Substitutions in an antibody Fv against a Bacteroidota ferric uptake regulation protein

The starting design was an Fv set against the ferric uptake regulation protein of Bacteroidota, possibly just one domain of it. All structures and binding effects here came from computation, and none was measured.

Target: MNNKNELEPTKILNSYLEEKGLRKTQERYLILDEIYKKNDHFDIESLYQLIIKKQKISKATIYNTIDILIELKLIKKHSFLNKTLYEKSFQKKQHNHLICNDCDKVLEFCDPRIQNIINSIESSMNFVVAEHSLNFYGKCNDPKKCKKI

Starting design: VH: QVQLVQSGAEVKKPGSSVKVSCKASGGNFSYDWISWVRQAPGQGLEWMGGIIAKDGTINYAQKFQGRVTITADESTSTAYMELSSLRSEDTAVYYCARFSFAIYDADTGTVKNSIIWGQGTTVTVSS VL: QSALTQPASVSASPGQSITISCTGTSSDVGNLDFLSWYQQHPGKAPKLLIFDVSYRPSGVSHRFSGSKSGNTASLTISGLQAEDEADYYCASIDGNLKTVFGTGTKVTVL

This is the structural model for those sequences.
Amino acid sequence: MNNKNELEPTKILNSYLEEKGLRKTQERYLILDEIYKKNDHFDIESLYQLIIKKQKISKATIYNTIDILIELKLIKKHSFLNKTLYEKSFQKKQHNHLICNDCDKVLEFCDPRIQNIINSIESSMNFVVAEHSLNFYGKCNDPKKCKKI
Amino acid sequence: QVQLVQSGAEVKKPGSSVKVSCKASGGNFSYDWISWVRQAPGQGLEWMGGIIAKDGTINYAQKFQGRVTITADESTSTAYMELSSLRSEDTAVYYCARFSFAIYDADTGTVKNSIIWGQGTTVTVSS
Amino acid sequence: QSALTQPASVSASPGQSITISCTGTSSDVGNLDFLSWYQQHPGKAPKLLIFDVSYRPSGVSHRFSGSKSGNTASLTISGLQAEDEADYYCASIDGNLKTVFGTGTKVTVL
């Protein structure tokens, strides 16, 4: 009957807005929906341009909503050298990146073996890891593959 | 694009061994996790073990520990699975599968297919 | 390690939506990002439909979607079509690269 994927992030946002006594504006749900439709990382300007094609919205509303979504762990913010990117993060723990110092290309990788490293650290250090970020800064071996136009 | 091509069907007697090959074309064979999975007639998929050729990481499912040997040859981009002391219950289709640790372009959201299967090799064990 | 639990069969009429569950433990489903779904037609190798819980490779229909809640992953097939009649398997891969398959679900299109 209902799509479980569609309900879970929206339900989390609903509960937060109710708890904090904030308005349930359609703009906030549109922003959430647009972020969760695509796999790509985004910056605020690109998200704004995507949404303004569908509905009038202010950048202030986007920034405020992004702050809420970060607090709820529905998106994650990354500051890479000279740019800030965001990605959806619901039910995804690994956010590992390769960043090219020459052209600012960002690639993402996931490796199940990283979880064993995290588990080992938790055990040996008596620590609970809530989140991690693993970023490798370097350059592409092949300049033709480093930047896609 | 990586493709996995397996060796042909085999008919074996109980107590013998079988060695199935899995040749990769294209891609990063040496760095990928190459798994072996079998499927008996009318049954589900059953993981047997896997290897990373470059660093020698090998893991076996407990059920097959002691009977299965998985190897790889980087120079030919070929993985091998050998199953010894064959029984009639080992009659199955044997698959290799490549798991590539997913890498995608975060700027465009382009995602590559991270798991590729071979065509399967039928092994029949009969007296 | 026990196989992940799936329903043995699911059936529905064309155009309807179905959901296939895949239940394990926190160590093989709940805490892992690396859960995939495969479609297998008779006599064919499995085909990847969904990886990393919810990501769809290029070339796979948007009618397929994946999700996870607690120790249960779900594959949803919307707008069911005759060619969707097949066996479906979930699988997880852990930090030692060991794989656990689900028990399999036969989907019948009525």

Numbering runs sequentially along each chain. Binder residues are marked heavy or light, and unmarked residues are the target's.

Heavy CDR-H3 lay along the target strand carrying Leu107 and Glu108 and reached the helix beginning at Pro112. Light CDR-L3 met that helix at Pro112, Arg113 and Asn116, light CDR-L1 sat against the Lys92 to Gln94 loop, and light Tyr55 rested on Asn39. Each mutant was built from, and compared with, the best design so far, called the reference.

The first mutant combined heavy A102P, Y104F and A106L with light G95N. Heavy Tyr104 had packed on Glu108 and paired backbones with it, the two alanines had only grazed the target, and the light Gly95 backbone had hydrogen-bonded to Asn116. Computed binding went down sharply. No reliable pose emerged, so no single substitution could be blamed.

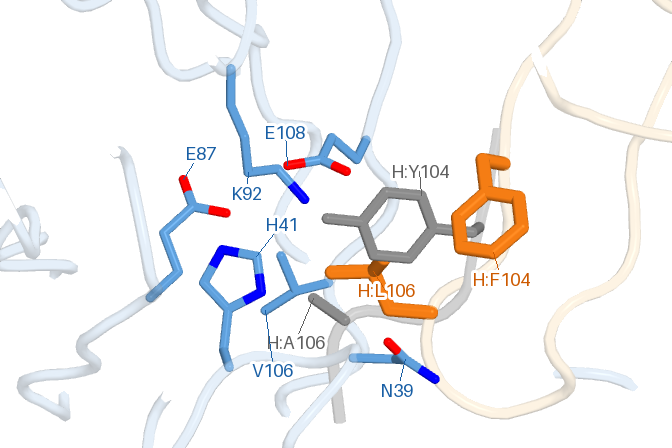
Heavy Y104F and A106L near target His41, Val106 and Glu108, with old side chains gray, new ones orange and target residues blue. In every panel, a dashed line is a polar contact in that particular model; the text follows the consensus of the predictions, so the two can differ.

Heavy Y104K and light G95L came next, again replacing the residues that held Glu108 and Asn116. The pair was predicted to be severely damaging, and the Fv could not be placed with confidence. Both mutants had added a side chain at light Gly95, which suggested little room there, though both had also altered heavy position 104.

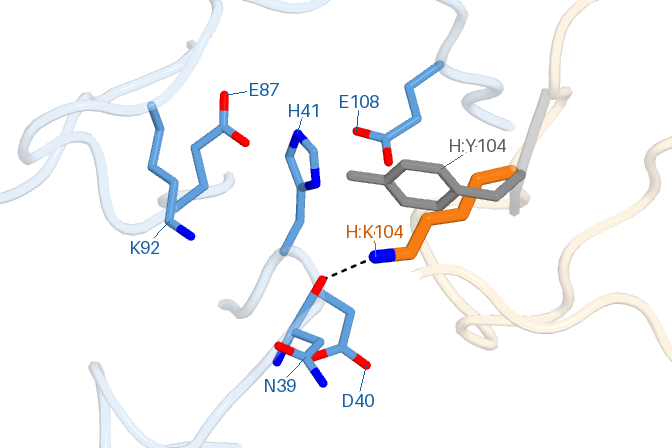
Heavy Y104K near target Asn39, Glu87, Lys92 and Glu108.

Heavy Y104R was paired with heavy K112Y, exchanging the tyrosine on Glu108 and a lysine with no steady target contact. This was predicted to be advantageous, and the mutant became the reference. Heavy Arg104 kept the backbone pairing and added salt bridges to Glu87 and Glu108 and a hydrogen bond to the Asn39 backbone. Heavy Tyr112 made no lasting contact. The arginine's match to this acidic patch probably outweighed the nearby positive charge of Lys92 and some lost packing on Pro112 and Arg113, although it was not tested alone.

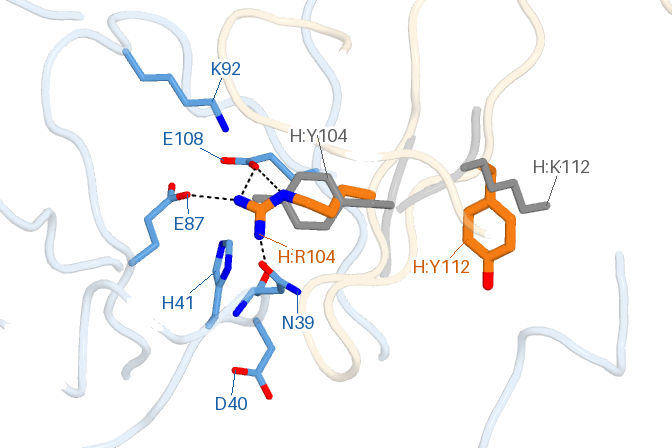
Heavy Y104R and K112Y, with target Asn39, Glu87, Lys92 and Glu108.

Light D33T replaced an aspartate that packed on Lys93 and hydrogen-bonded to the backbone of Lys93 and Gln94. It was predicted to be tolerated, with no clear gain, so the reference stayed. The threonine merely brushed Lys93, but heavy Phe101 gained packing and a backbone hydrogen bond at Cys110, and heavy Phe99 returned to Pro112. These shifts may have offset the lost bonds.

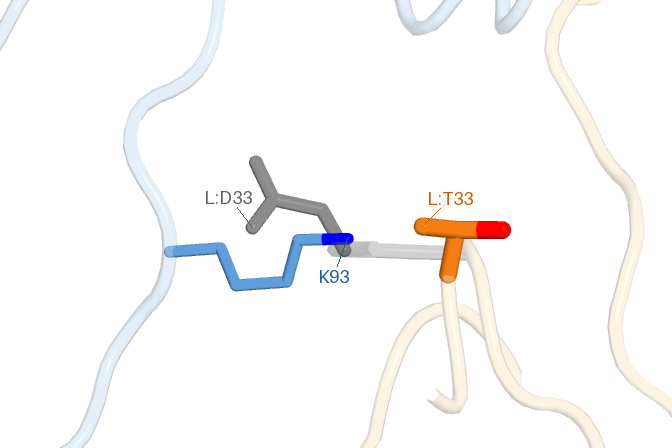
Light D33T beside target Lys93, with the old binder laid onto the new pose.

The next mutant carried heavy F101T, A102Q, R104P and G109P. Heavy Phe101 had packed on Asp111 and Pro112, heavy Arg104 had held the acidic patch, and heavy Ala102 and Gly109 had made only glancing contact. Predicted affinity was far lower, with no dependable pose. Proline lacks both a positive charge and a backbone NH, so it could plausibly have undone the hold on Glu108, but the other substitutions may also have contributed.

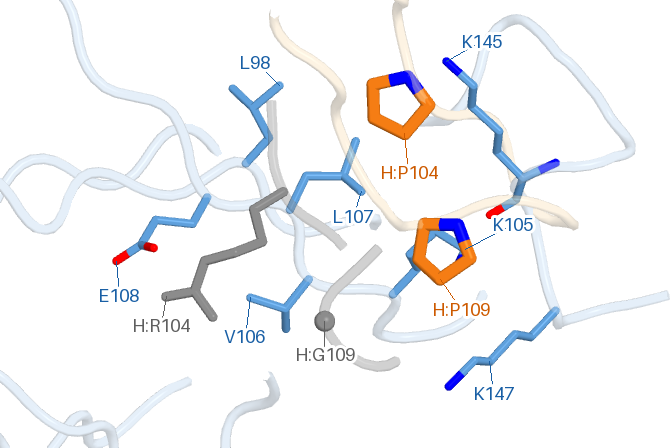
Heavy R104P and G109P laid onto the earlier design's pose, with target Lys105, Val106, Leu107 and Glu108.

Heavy R104S and D105Y were combined with light F34G and L97S. Besides the arginine's contacts, this involved heavy Asp105 on Lys105 and Leu107, light Phe34 on Gln94 and Cys110 to Pro112, and light Leu97 on Pro112 and Arg113. The set was predicted to diminish binding greatly. The complex had no convincing arrangement, perhaps because salt bridges and much of the nonpolar cover around Pro112 were removed together.

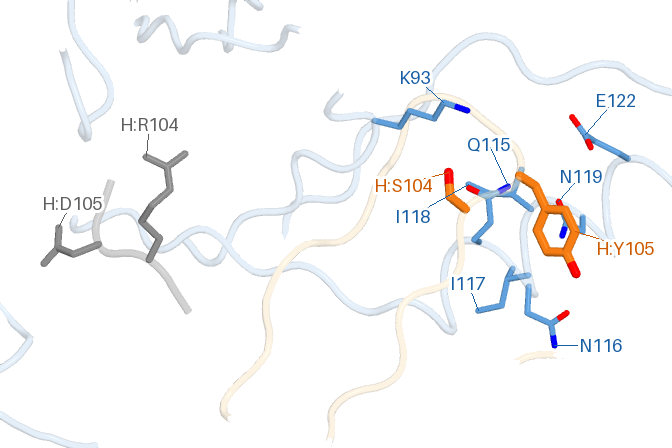
Heavy R104S and D105Y laid onto the earlier design's pose, with target Lys93, Gln115, Asn116 and Asn119.

Heavy I103V, R104Y and A106Y were tried with light D94N. Heavy Ile103 had packed on Leu107, heavy Arg104 had bridged to both glutamates, and light Asp94 had skimmed Pro112. Heavy Ala106 by now packed and paired backbones with both His41 and Val106. Computed binding went down. The shorter valine lost Leu107, and heavy Tyr104 kept the backbone pairing without the salt bridges. Heavy Tyr106 reached Asp40, His41 and Glu108 but lost the alanine's backbone bonds, while light Asn94 changed little. Any of the heavy-chain losses could have been responsible.

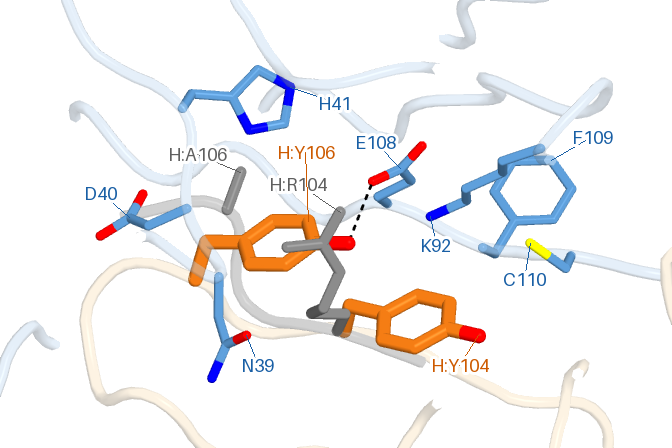
Heavy R104Y and A106Y near target Asp40, His41 and Glu108.

Heavy D107Y, made alone, replaced an aspartate that formed a salt bridge with Lys83. It was predicted to boost binding and was carried into the new reference. The tyrosine packed on Leu85 and Val106, and heavy Tyr112 settled onto Leu107. Covering these nonpolar strand residues was apparently worth more than the Lys83 bridge, even though the bridges from heavy Arg104 to Glu87 and heavy Asp105 to Lys105 also disappeared.

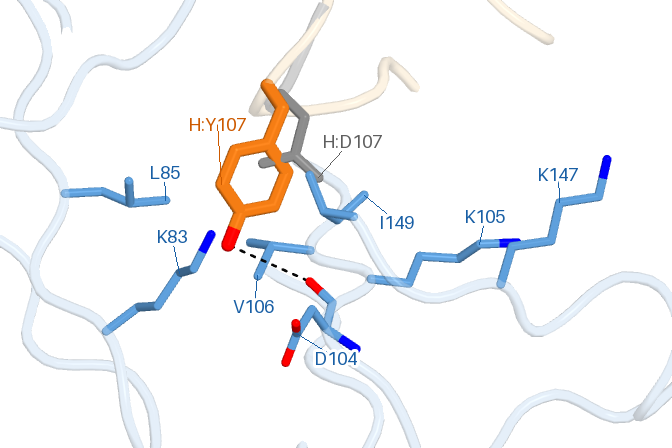
Heavy D107Y near target Lys83, Leu85 and Val106.

Heavy F101I and Y107R were then joined by light R56K and L97Y. The old heavy residues had packed on Asp111 and Pro112, and on Leu85 and Val106, respectively. Light Arg56 had grazed Asn39, and light Leu97 had lain on Pro112 and Arg113. Predicted affinity was higher, and all four substitutions passed into the reference. Heavy Ile101 packed on Phe109 and Asp111. Heavy Arg107 stayed on Leu85 while adding a salt bridge and a hydrogen bond to the backbone at Asp104. Light Tyr97 kept the leucine's packing and hydrogen-bonded to Arg113, and light Lys56 made no steady contact. Adding polar bonds while retaining packing was a likely benefit, though the credit could not be divided.

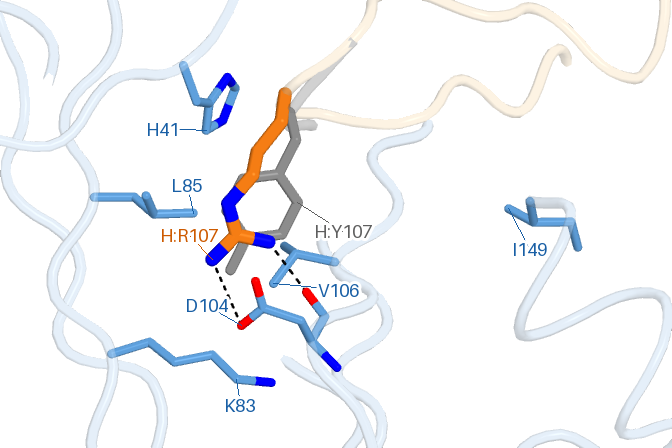
Heavy Y107R near target Leu85, Asp104 and Val106.

Light Y55R changed a tyrosine that packed on Asn39 and hydrogen-bonded to Lys92. The substitution was predicted to be damaging. The arginine bonded to the Asn39 backbone and bridged to Glu108, but it put positive charge beside Lys92, and light Asp33 and Phe34 lost contacts with the adjoining loop. Heavy Arg104 already served Glu108, so a second bridge probably offered too little to repay that disturbance.

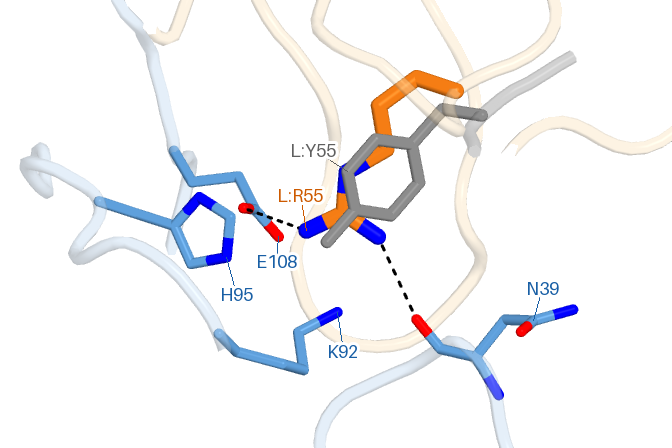
Light Y55R near target Asn39, Lys92 and Glu108.

Another mutant combined heavy A106Y, R107D and Y112S with light Y97L. The outgoing heavy residues had held His41 and Val106, engaged Leu85 and Asp104, and brushed Lys105 and Leu107, respectively, while light Tyr97 had bonded to Arg113. Computed binding went down steeply. Heavy Tyr106 packed on His41 and Leu85 without backbone bonds, heavy Ser112 had no steady partner, and light Leu97 packed without a hydrogen bond. Heavy Asp107 bridged to Lys83 and Lys105 but left Leu85 and Asp104. Again, bridges to these lysines seemed a poor exchange, although the other losses confounded the comparison.

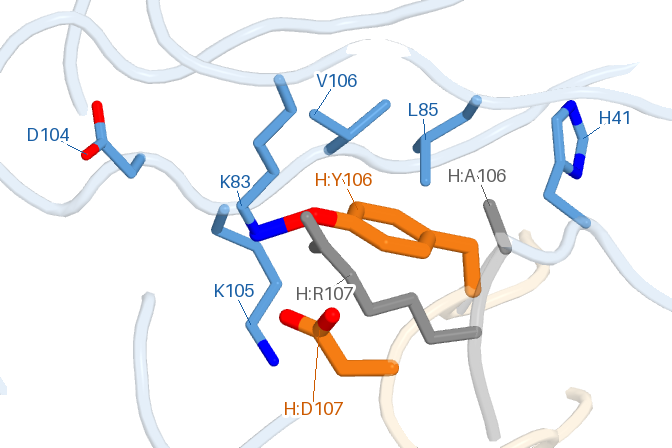
Heavy A106Y and R107D near target His41, Lys83, Leu85 and Lys105.

Heavy A106I altered only the alanine that packed and paired backbones with His41 and Val106. Predicted affinity was lower. The isoleucine packed on both and on Glu108, but kept only the Val106 backbone bond, and heavy Arg107 lost its contacts with Leu85 and the Asp104 backbone. Extra bulk probably kept the loop from seating closely, consistent with the leucine and tyrosine mutants at this position.

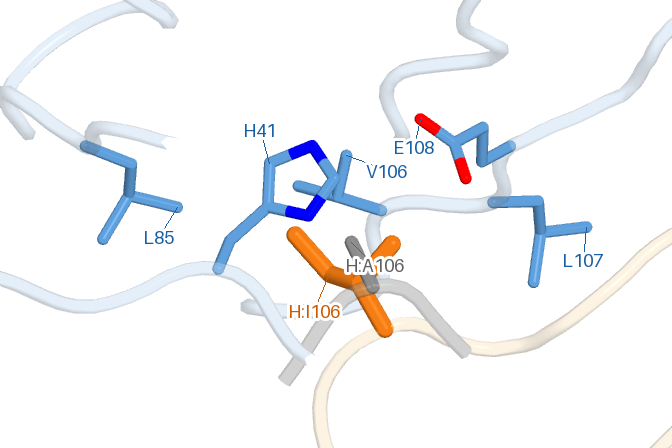
Heavy A106I near target His41, Val106 and Glu108.

Light I93Y and G95T replaced residues that now only skimmed the target helix, the isoleucine at Pro112 and the glycine at Pro112, Arg113 and Asn116. Together they were predicted to diminish binding markedly. The tyrosine packed on Pro112, and the threonine packed on Gln115 and Asn116 and hydrogen-bonded to the latter. However, light Asp33 lost its bonds to the target backbone and light Phe34 left Gln94. The larger side chains may have shifted the light chain, since losing the aspartate's bonds had been tolerated in light D33T.

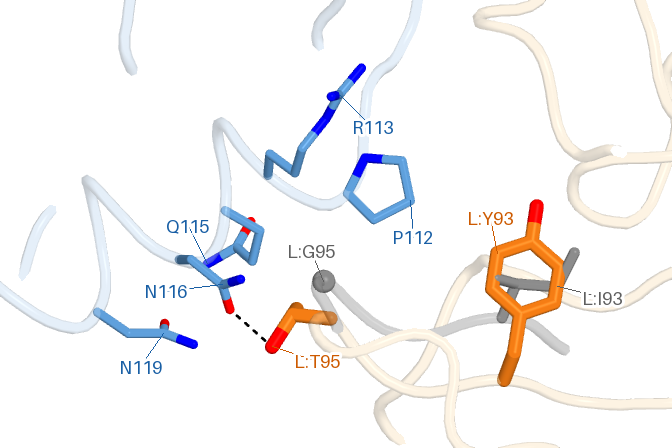
Light G95T and I93Y near target Pro112, Gln115 and Asn116.

Heavy D105S and Y112G were combined with light S54P and Y97P. The two heavy residues had lightly touched the strand around Lys105 and Leu107, light Ser54 had grazed Asn39, and light Tyr97 had covered Pro112 and bonded to Arg113. The combination was predicted to be highly damaging and gave no trustworthy pose. Losing light Tyr97 or reshaping loops with proline and glycine might explain this, but there were no new contacts to judge by.

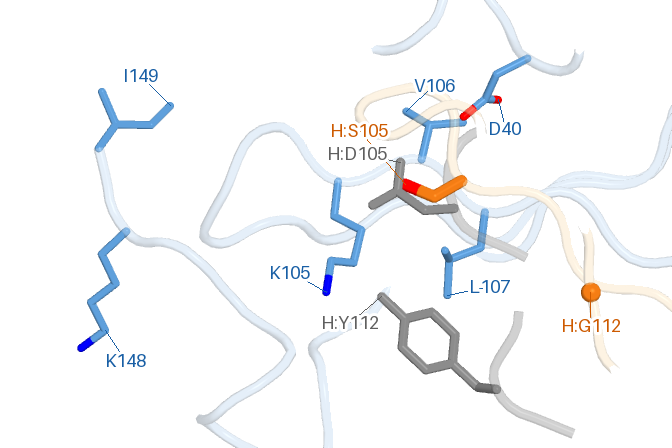
Heavy D105S and Y112G near target Lys105, Val106 and Leu107.

The best design overall was therefore the reference carrying heavy F101I, Y104R, D107R and K112Y with light R56K and L97Y. Its predicted affinity was far higher than that of the starting design, and its interface was modelled with moderate confidence.

Final design: VH: QVQLVQSGAEVKKPGSSVKVSCKASGGNFSYDWISWVRQAPGQGLEWMGGIIAKDGTINYAQKFQGRVTITADESTSTAYMELSSLRSEDTAVYYCARFSIAIRDARTGTVYNSIIWGQGTTVTVSS VL: QSALTQPASVSASPGQSITISCTGTSSDVGNLDFLSWYQQHPGKAPKLLIFDVSYKPSGVSHRFSGSKSGNTASLTISGLQAEDEADYYCASIDGNYKTVFGTGTKVTVL

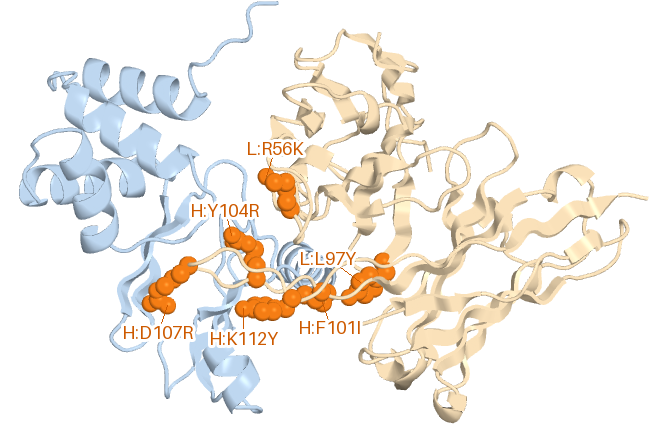
The whole final complex, with the target pale blue, the binder pale orange and side chains that differ from the start as orange spheres.

The predictions favored a CDR-H3 that paired backbones with target His41, Val106 and Glu108, with a small alanine at heavy 106 and nonpolar residues at heavy 101 and 103 on Phe109 and Leu107. They favored arginine at heavy 104, which finally bridged to Asp40 and Glu108, and a large side chain at heavy 107 covering Leu85, with arginine also reaching Asp104. On the light chain, the preferred design placed aromatic Phe34 and Tyr97 on target Pro112, with hydrogen bonds from light Tyr55, Asn96 and Tyr97 to Lys92, Asn116 and Arg113. Light Asp33 could give way to threonine. The predictions disfavored bulk at heavy 106, aspartate at heavy 107 and arginine at light 55. Replacing light Gly95 or introducing loop prolines also fared poorly, though these were only ever tested alongside other substitutions.